Student: The target is a Rieske domain-containing protein.

Target sequence: MKIIKYLSLLACITFIFTSCSKNDDNVRQNEFIPDYQFDTGSLINTNLPQYNDMEFPNNFIILSNTYGINGVVVFYAGGNNYSAFELTDPNHVIRDCSKLTVTGVIATCNCDDAKSYDILTGQPQEGTTGRYGLKRYYVEKTGNIIRVYNN

Starting binder: DLEFIEMLMRIYQVAIEILFQAVQKGPLSPKQQRRLTKVLRELHTTYQELAKIRREMREEENQ

Folding the sequences together gives this model.
Amino acid sequence: MKIIKYLSLLACITFIFTSCSKNDDNVRQNEFIPDYQFDTGSLINTNLPQYNDMEFPNNFIILSNTYGINGVVVFYAGGNNYSAFELTDPNHVIRDCSKLTVTGVIATCNCDDAKSYDILTGQPQEGTTGRYGLKRYYVEKTGNIIRVYNN
Amino acid sequence: DLEFIEMLMRIYQVAIEILFQAVQKGPLSPKQQRRLTKVLRELHTTYQELAKIRREMREEENQ
């Protein structure tokens, strides 16, 4: 294992903060993703075996299609850092193939259009066409309860 | 050694949390968000490899 490679990767992070204030785009409605209302309430309890991975950083869970349109991926980055994303391709009209399949930390569209997205941040990968990242949902952690919702 | 791997994992975890917050909450351009997401994914991958190495070293110490 080349330890210098790992240390040099860490050194590059110091250049990431450029000041540009734009706070308004995360709640903007996507033209293809309908505004479906849902709220997991208290049902996502990390003491339950299916959700226990959310007690450990750098893990994710997938919530079934009872939430969102085609399900939701919830990522835990450590501390109080969570993200939640809709598992429907946001860059074309919804079809049965629009349901994203998660492999590793990449969500891939099944419509033979080579669209894929990072589940950590919802950003499209290189080569993905369209102007949208994954639809973001709100996520809150209180004690052992993770609440995911769209209002 | 095990202590070194564990120290490196803690450093990576701090970096992951900082970068995650920057991409999720920061006022970044779409291009900056995509570039930093790639870095974040690389950190995540490396963290998972370090965790695998730690697990293997712990198993060797328990023999």

Tutor: Every structure and outcome here comes from computer prediction, with nothing measured in an assay.

Student: Is binding preserved with A to T at position 22 of the binder?

Tutor: Yes, predicted binding is essentially preserved. Neither side chain at this first-helix position keeps hold of the target. The starting binder remains the template, the best design so far, on which each change is made.

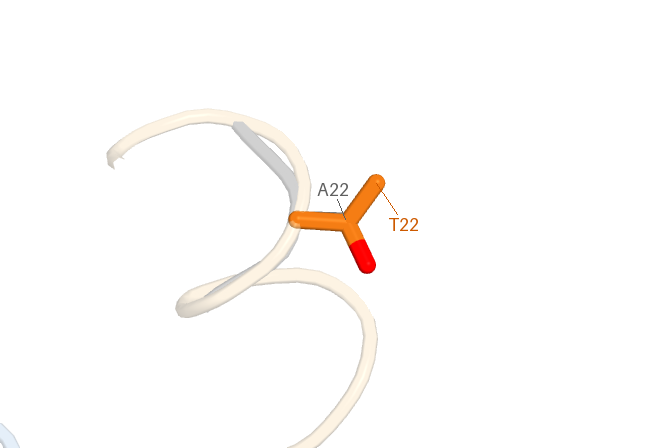
A to T at position 22, with the old binder overlaid on the new pose, the old side chain gray and the new orange; target residues, blue in close-ups, are too distant to appear. Each close-up shows one of several predicted models, with close polar atoms joined by dashes; the text counts only contacts that most of the models share.

Student: True or false: R to Q at position 41 would boost affinity.

Tutor: False; predicted affinity falls sharply. On the second helix, R41 lies against target V105 and I106 and forms a salt bridge with D118. Glutamine touches D118 and hydrogen bonds to target Q125, but lacks arginine's charge and reach. Those losses probably outweigh new hydrogen bonds elsewhere, to target S19 and S21. R41 stays.

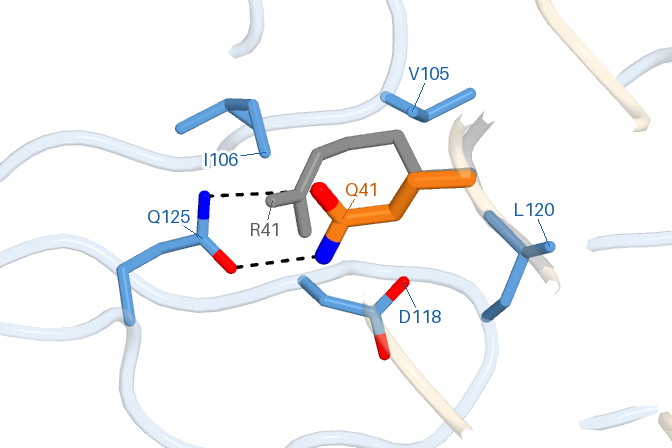
R to Q at position 41, with target V105, I106, D118 and Q125.

Student: Is L to M at position 19 bad news for binding?

Tutor: No, the prediction is neutral. L19, in the first helix, rests against target I16, while methionine finds no lasting partner. That contact seems dispensable, and the template is unchanged.

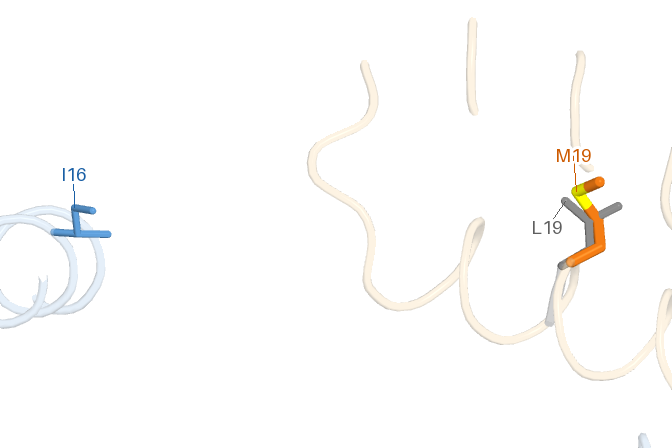
L to M at position 19, with target I16.

Student: Say whether I to A at position 11 hurts or helps binding.

Tutor: Neither, as modelled. Shortening this first-helix side chain removes its hydrophobic contact with target L10, apparently at little cost. The template keeps I11.

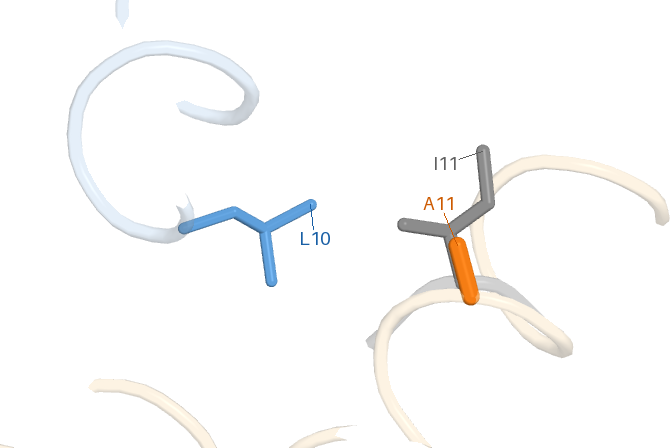
I to A at position 11, with target L10.

Student: Rate Q to K at position 21: helps, hurts, or neutral?

Tutor: Neutral in the prediction. Q21, on the first helix, touches target N81 and hydrogen bonds to it. Lysine keeps only the packing, suggesting that the bond is not essential. Q21 stays.

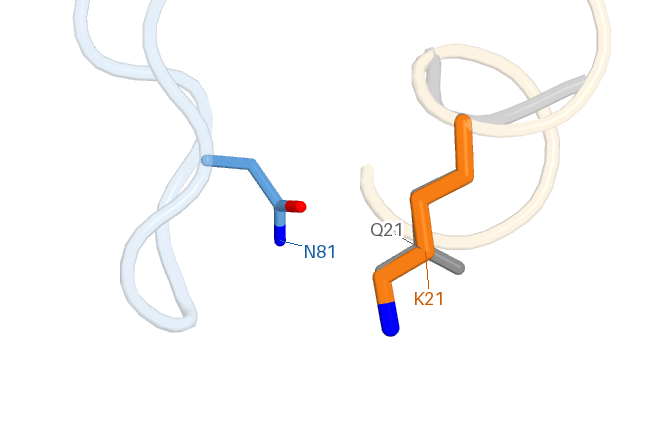
Q to K at position 21, with target N81.

Student: Can you tell me whether Y to T at position 12 damages the interface?

Tutor: Binding is expected to hold. Y12, in the first helix, leans on target Y6 and L10 and hydrogen bonds to the Y6 backbone. Threonine loses all of this, so the target's N-terminal stretch seems to contribute little. The template stands.

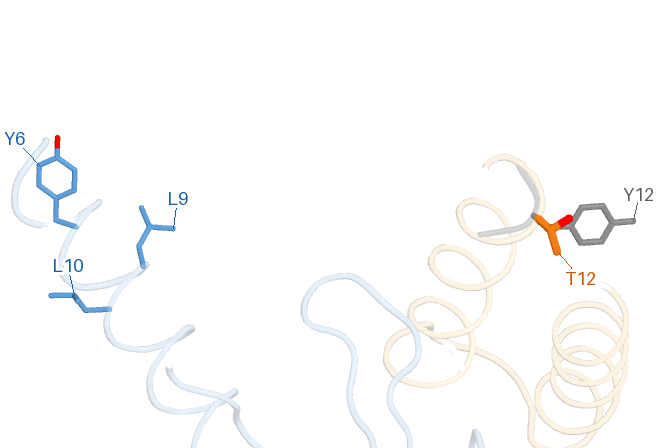
Y to T at position 12, with target Y6, L9 and L10.

Student: Is binding preserved with R to T at position 34?

Tutor: Yes, computed binding is about the same. R34, on the second helix, only grazes target Q123 and P124. Threonine hydrogen bonds to the P124 backbone and meets target E126, while binder Q33 loses its hydrogen bond to Q123. The gains and loss may cancel, and R34 stays.

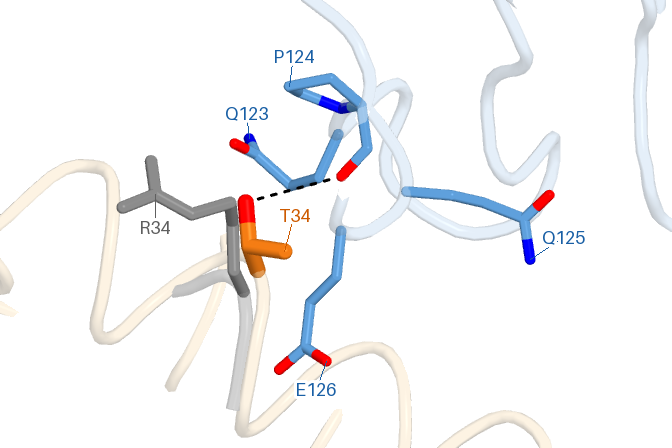
R to T at position 34, with target Q123, P124 and E126.

Student: True or false: I to Q at position 16 would raise affinity.

Tutor: False; modelled affinity goes down. I16, in the first helix, just brushes target N58 and A77. Glutamine hydrogen bonds to N58, as binder H44 now does, but binder F20 loses contact with target F75. A polar group here may unsettle the neighboring hydrophobic packing, so I16 stays.

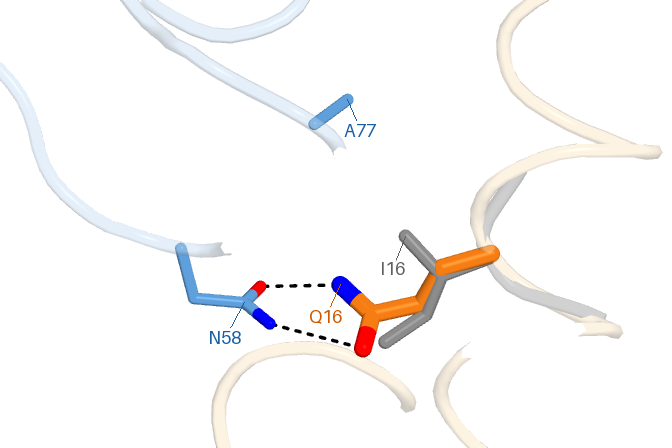
I to Q at position 16, with target N58 and A77.

Student: Frankly, is F to Y at position 20 bad news?

Tutor: No, predicted binding stays level. From the first helix, F20 sits against target strand residues F75, A77, N81, Y82 and S83. Tyrosine still covers F75, A77 and N81, and its hydroxyl hydrogen bonds to S83. The shared ring probably does the work. The template keeps F20.

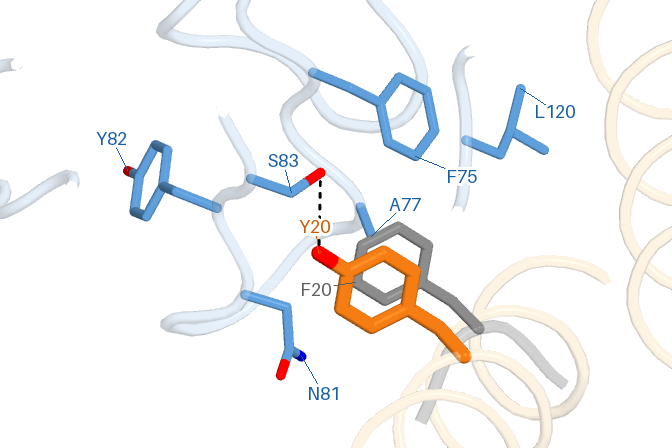
F to Y at position 20, with target F75, A77, N81, Y82 and S83.

Student: Say whether A to V at position 22 hurts or helps.

Tutor: Neither, by the prediction. Valine adds hydrophobic surface but, like alanine, makes no stable contact with the target. It is not carried forward.

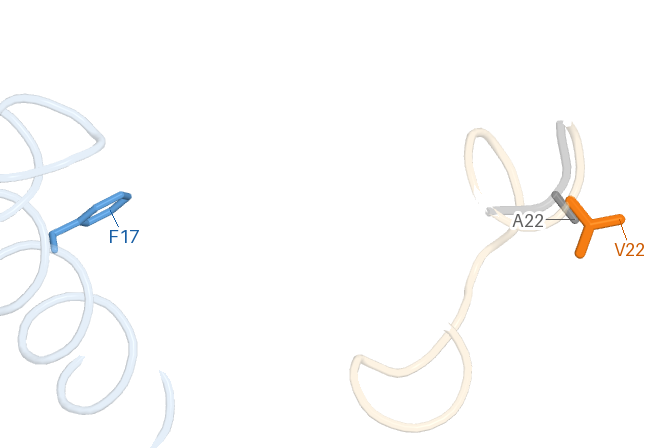
A to V at position 22, with target F17.

Student: Rate A to L at position 22: helps, hurts, or neutral?

Tutor: Neutral, as computed. Even leucine gains no lasting contact over alanine. Together with the threonine and valine rounds, this suggests a tolerant position outside the working interface. A22 stays.

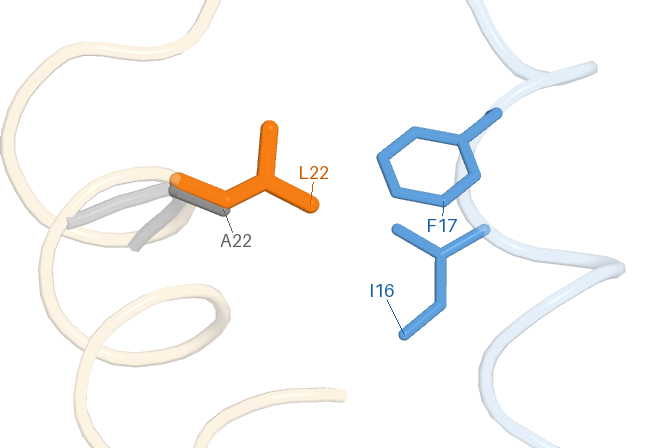
A to L at position 22, with target I16 and F17.

Student: Would E to F at position 17 damage the interface?

Tutor: Yes, predicted binding suffers badly. E17, on the first helix, lies against target G78, and phenylalanine spreads onto G79 and N81 too. Binder I16 gains contact with target N58, while binder Q33 stops packing against target Q123. The contacts don't explain so large a drop, though the ring may fit awkwardly. The change is dropped.

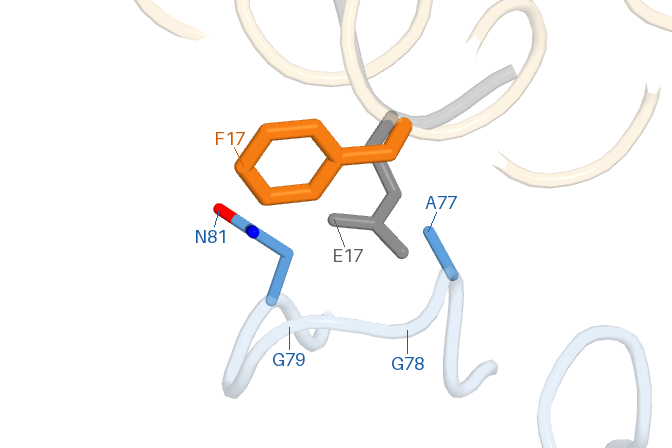
E to F at position 17, with target G78, G79 and N81.

Student: Is binding preserved with F to K at position 20?

Tutor: No, it is greatly reduced in the prediction. Lysine keeps the ring's contacts with target F75 and A77, reaches L120 and hydrogen bonds to N81 and S83. However, binder Q13 loses its hydrogen bonds to target N58 and A77, and binder Q21 its bond to N81. Burying a charge in this partly hydrophobic patch is probably costly. F20 stays.

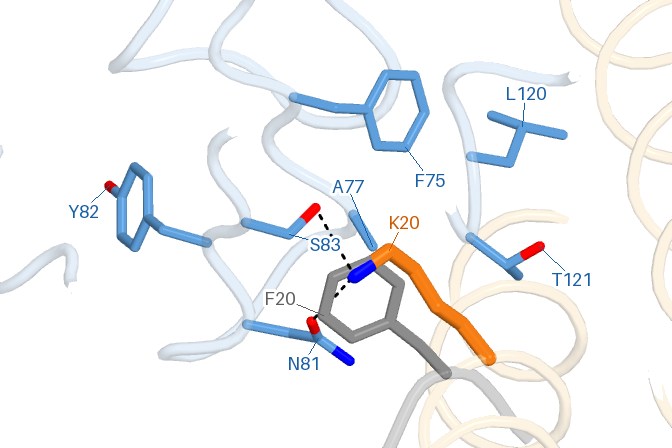
F to K at position 20, with target F75, A77, N81, S83 and L120.

Student: True or false: F to A at position 20 would boost affinity.

Tutor: False; computed affinity falls, though less than with lysine. Alanine scarcely reaches target A77 and N81, leaving the ring's patch uncovered. Binder Q21 also lets go of N81, and binder H44 of target F75. The ring seems to support its neighbors as well as fill space, and it stays.

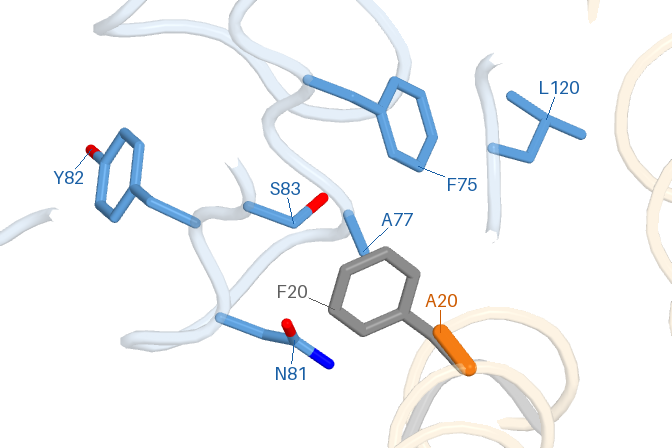
F to A at position 20, with target F75, A77, N81, Y82 and S83.

Student: Is E to I at position 17 bad news for binding?

Tutor: No, good news: predicted binding rises. Both side chains rest on target G78, so the contacts alone don't say why. Glycine leaves its backbone exposed, and a compact hydrophobic group may cover it better than either charged glutamate or bulky phenylalanine. The I17 design becomes the template.

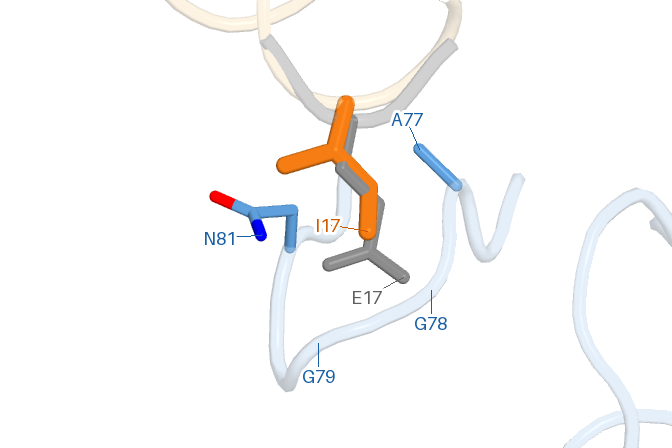
E to I at position 17, with target A77, G78, G79 and N81.

Student: Say whether Q to M at position 24 hurts or helps.

Tutor: It helps, as modelled. In the template, Q24, late in the first helix, touches target R136 and hydrogen bonds to it. Methionine still meets R136, with a backbone hydrogen bond, and also reaches target F85 and T121. Its flexible, nonpolar side chain plausibly extends the hydrophobic packing. M24 joins I17 in the template.

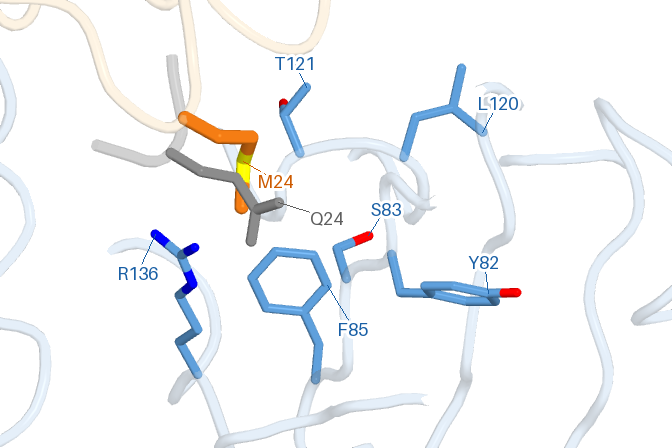
Q to M at position 24, with target F85, T121 and R136.

Student: Rate T to K at position 37: helps, hurts, or neutral?

Tutor: It hurts predicted binding severely. T37, on the second helix, nestles against target D118, T121 and Q123, hydrogen bonding to T121. Lysine loses that bond and the D118 contact, despite its complementary charge. Binder Q33 and R34 also part from Q123, and R34 from target P124, while binder L8 and L36 pick up target Y6 and I16. The site probably has room only for a short side chain. T37 stays.

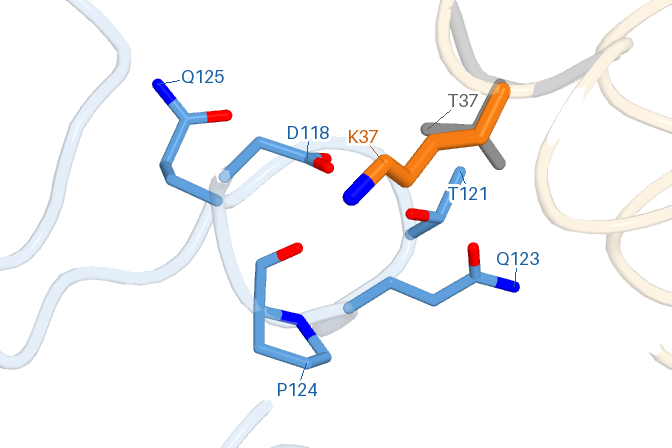
T to K at position 37, with the old binder overlaid on the new pose, beside target D118, T121, Q123 and P124.

Student: Can you tell me whether L to Y at position 19 damages the interface?

Tutor: Binding is expected to hold. In the current template L19 has no persistent target contact, and tyrosine makes none either. That agrees with the methionine round, and L19 stays.

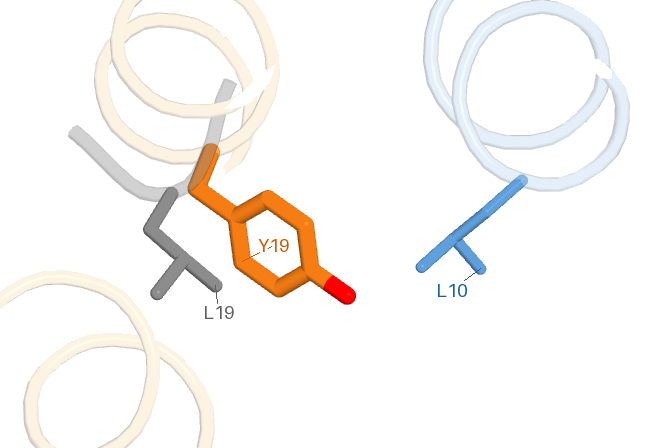
L to Y at position 19, with target L10.

Student: Is binding preserved with F to L at position 4?

Tutor: Yes, predicted binding is essentially preserved. F4, early in the first helix, touches target I3 in the starting design but has no stable partner in this template. Leucine has none either, and the template stands.

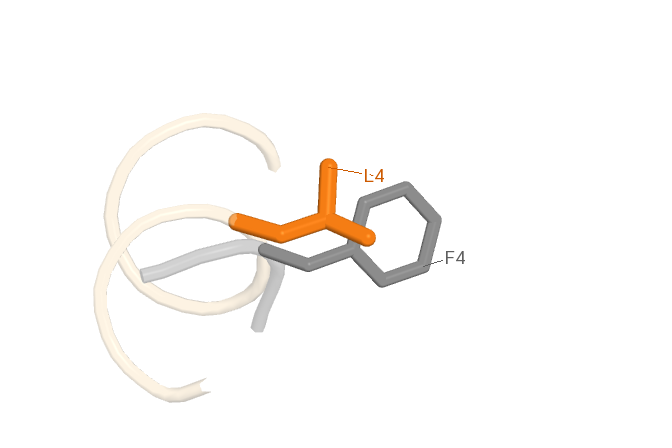
F to L at position 4, with no target residue near enough to show.

Student: Which design is best overall?

Tutor: The one carrying E to I at position 17 and Q to M at position 24. It is predicted to bind better than the start, and its interface is modelled with confidence.

Final binder: DLEFIEMLMRIYQVAIIILFQAVMKGPLSPKQQRRLTKVLRELHTTYQELAKIRREMREEENQ

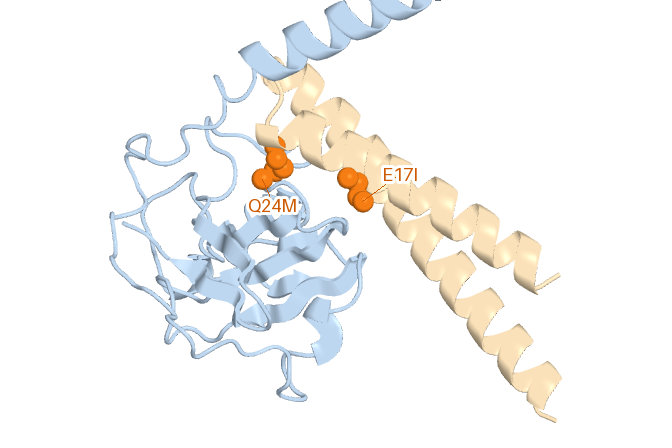
The final complex, with the target pale blue, the binder pale orange and the changed side chains, I17 and M24, as orange spheres.

Student: So what does this target want from a binder?

Tutor: On the binder's first helix, the predictions favor an aromatic ring at position 20, phenylalanine or tyrosine, over target F75, A77 and N81. Flanking it, they favor compact, nonpolar isoleucine at 17 against target G78, and methionine at 24 reaching target F85, T121 and R136.

On the second helix, they favor small, hydrogen-bonding threonine at 37 beside target T121, and arginine at 41 paired with target D118. Binder Q13, H44, Y47 and Q48 gather around target N58, though no round tests them.

The changes to avoid are lysine or alanine at 20, phenylalanine at 17, lysine at 37, and glutamine at 16 or 41. Several of these make new hydrogen bonds or contacts and still lower predicted binding, so fit appears to matter more than added contact. Binder positions 4, 11, 12, 19, 21, 22 and 34 tolerate the changes tried without benefit. Overall, the predictions favor a close fit to the target's strands and nearby loops, and give little weight to its N-terminal stretch from I3 to F17.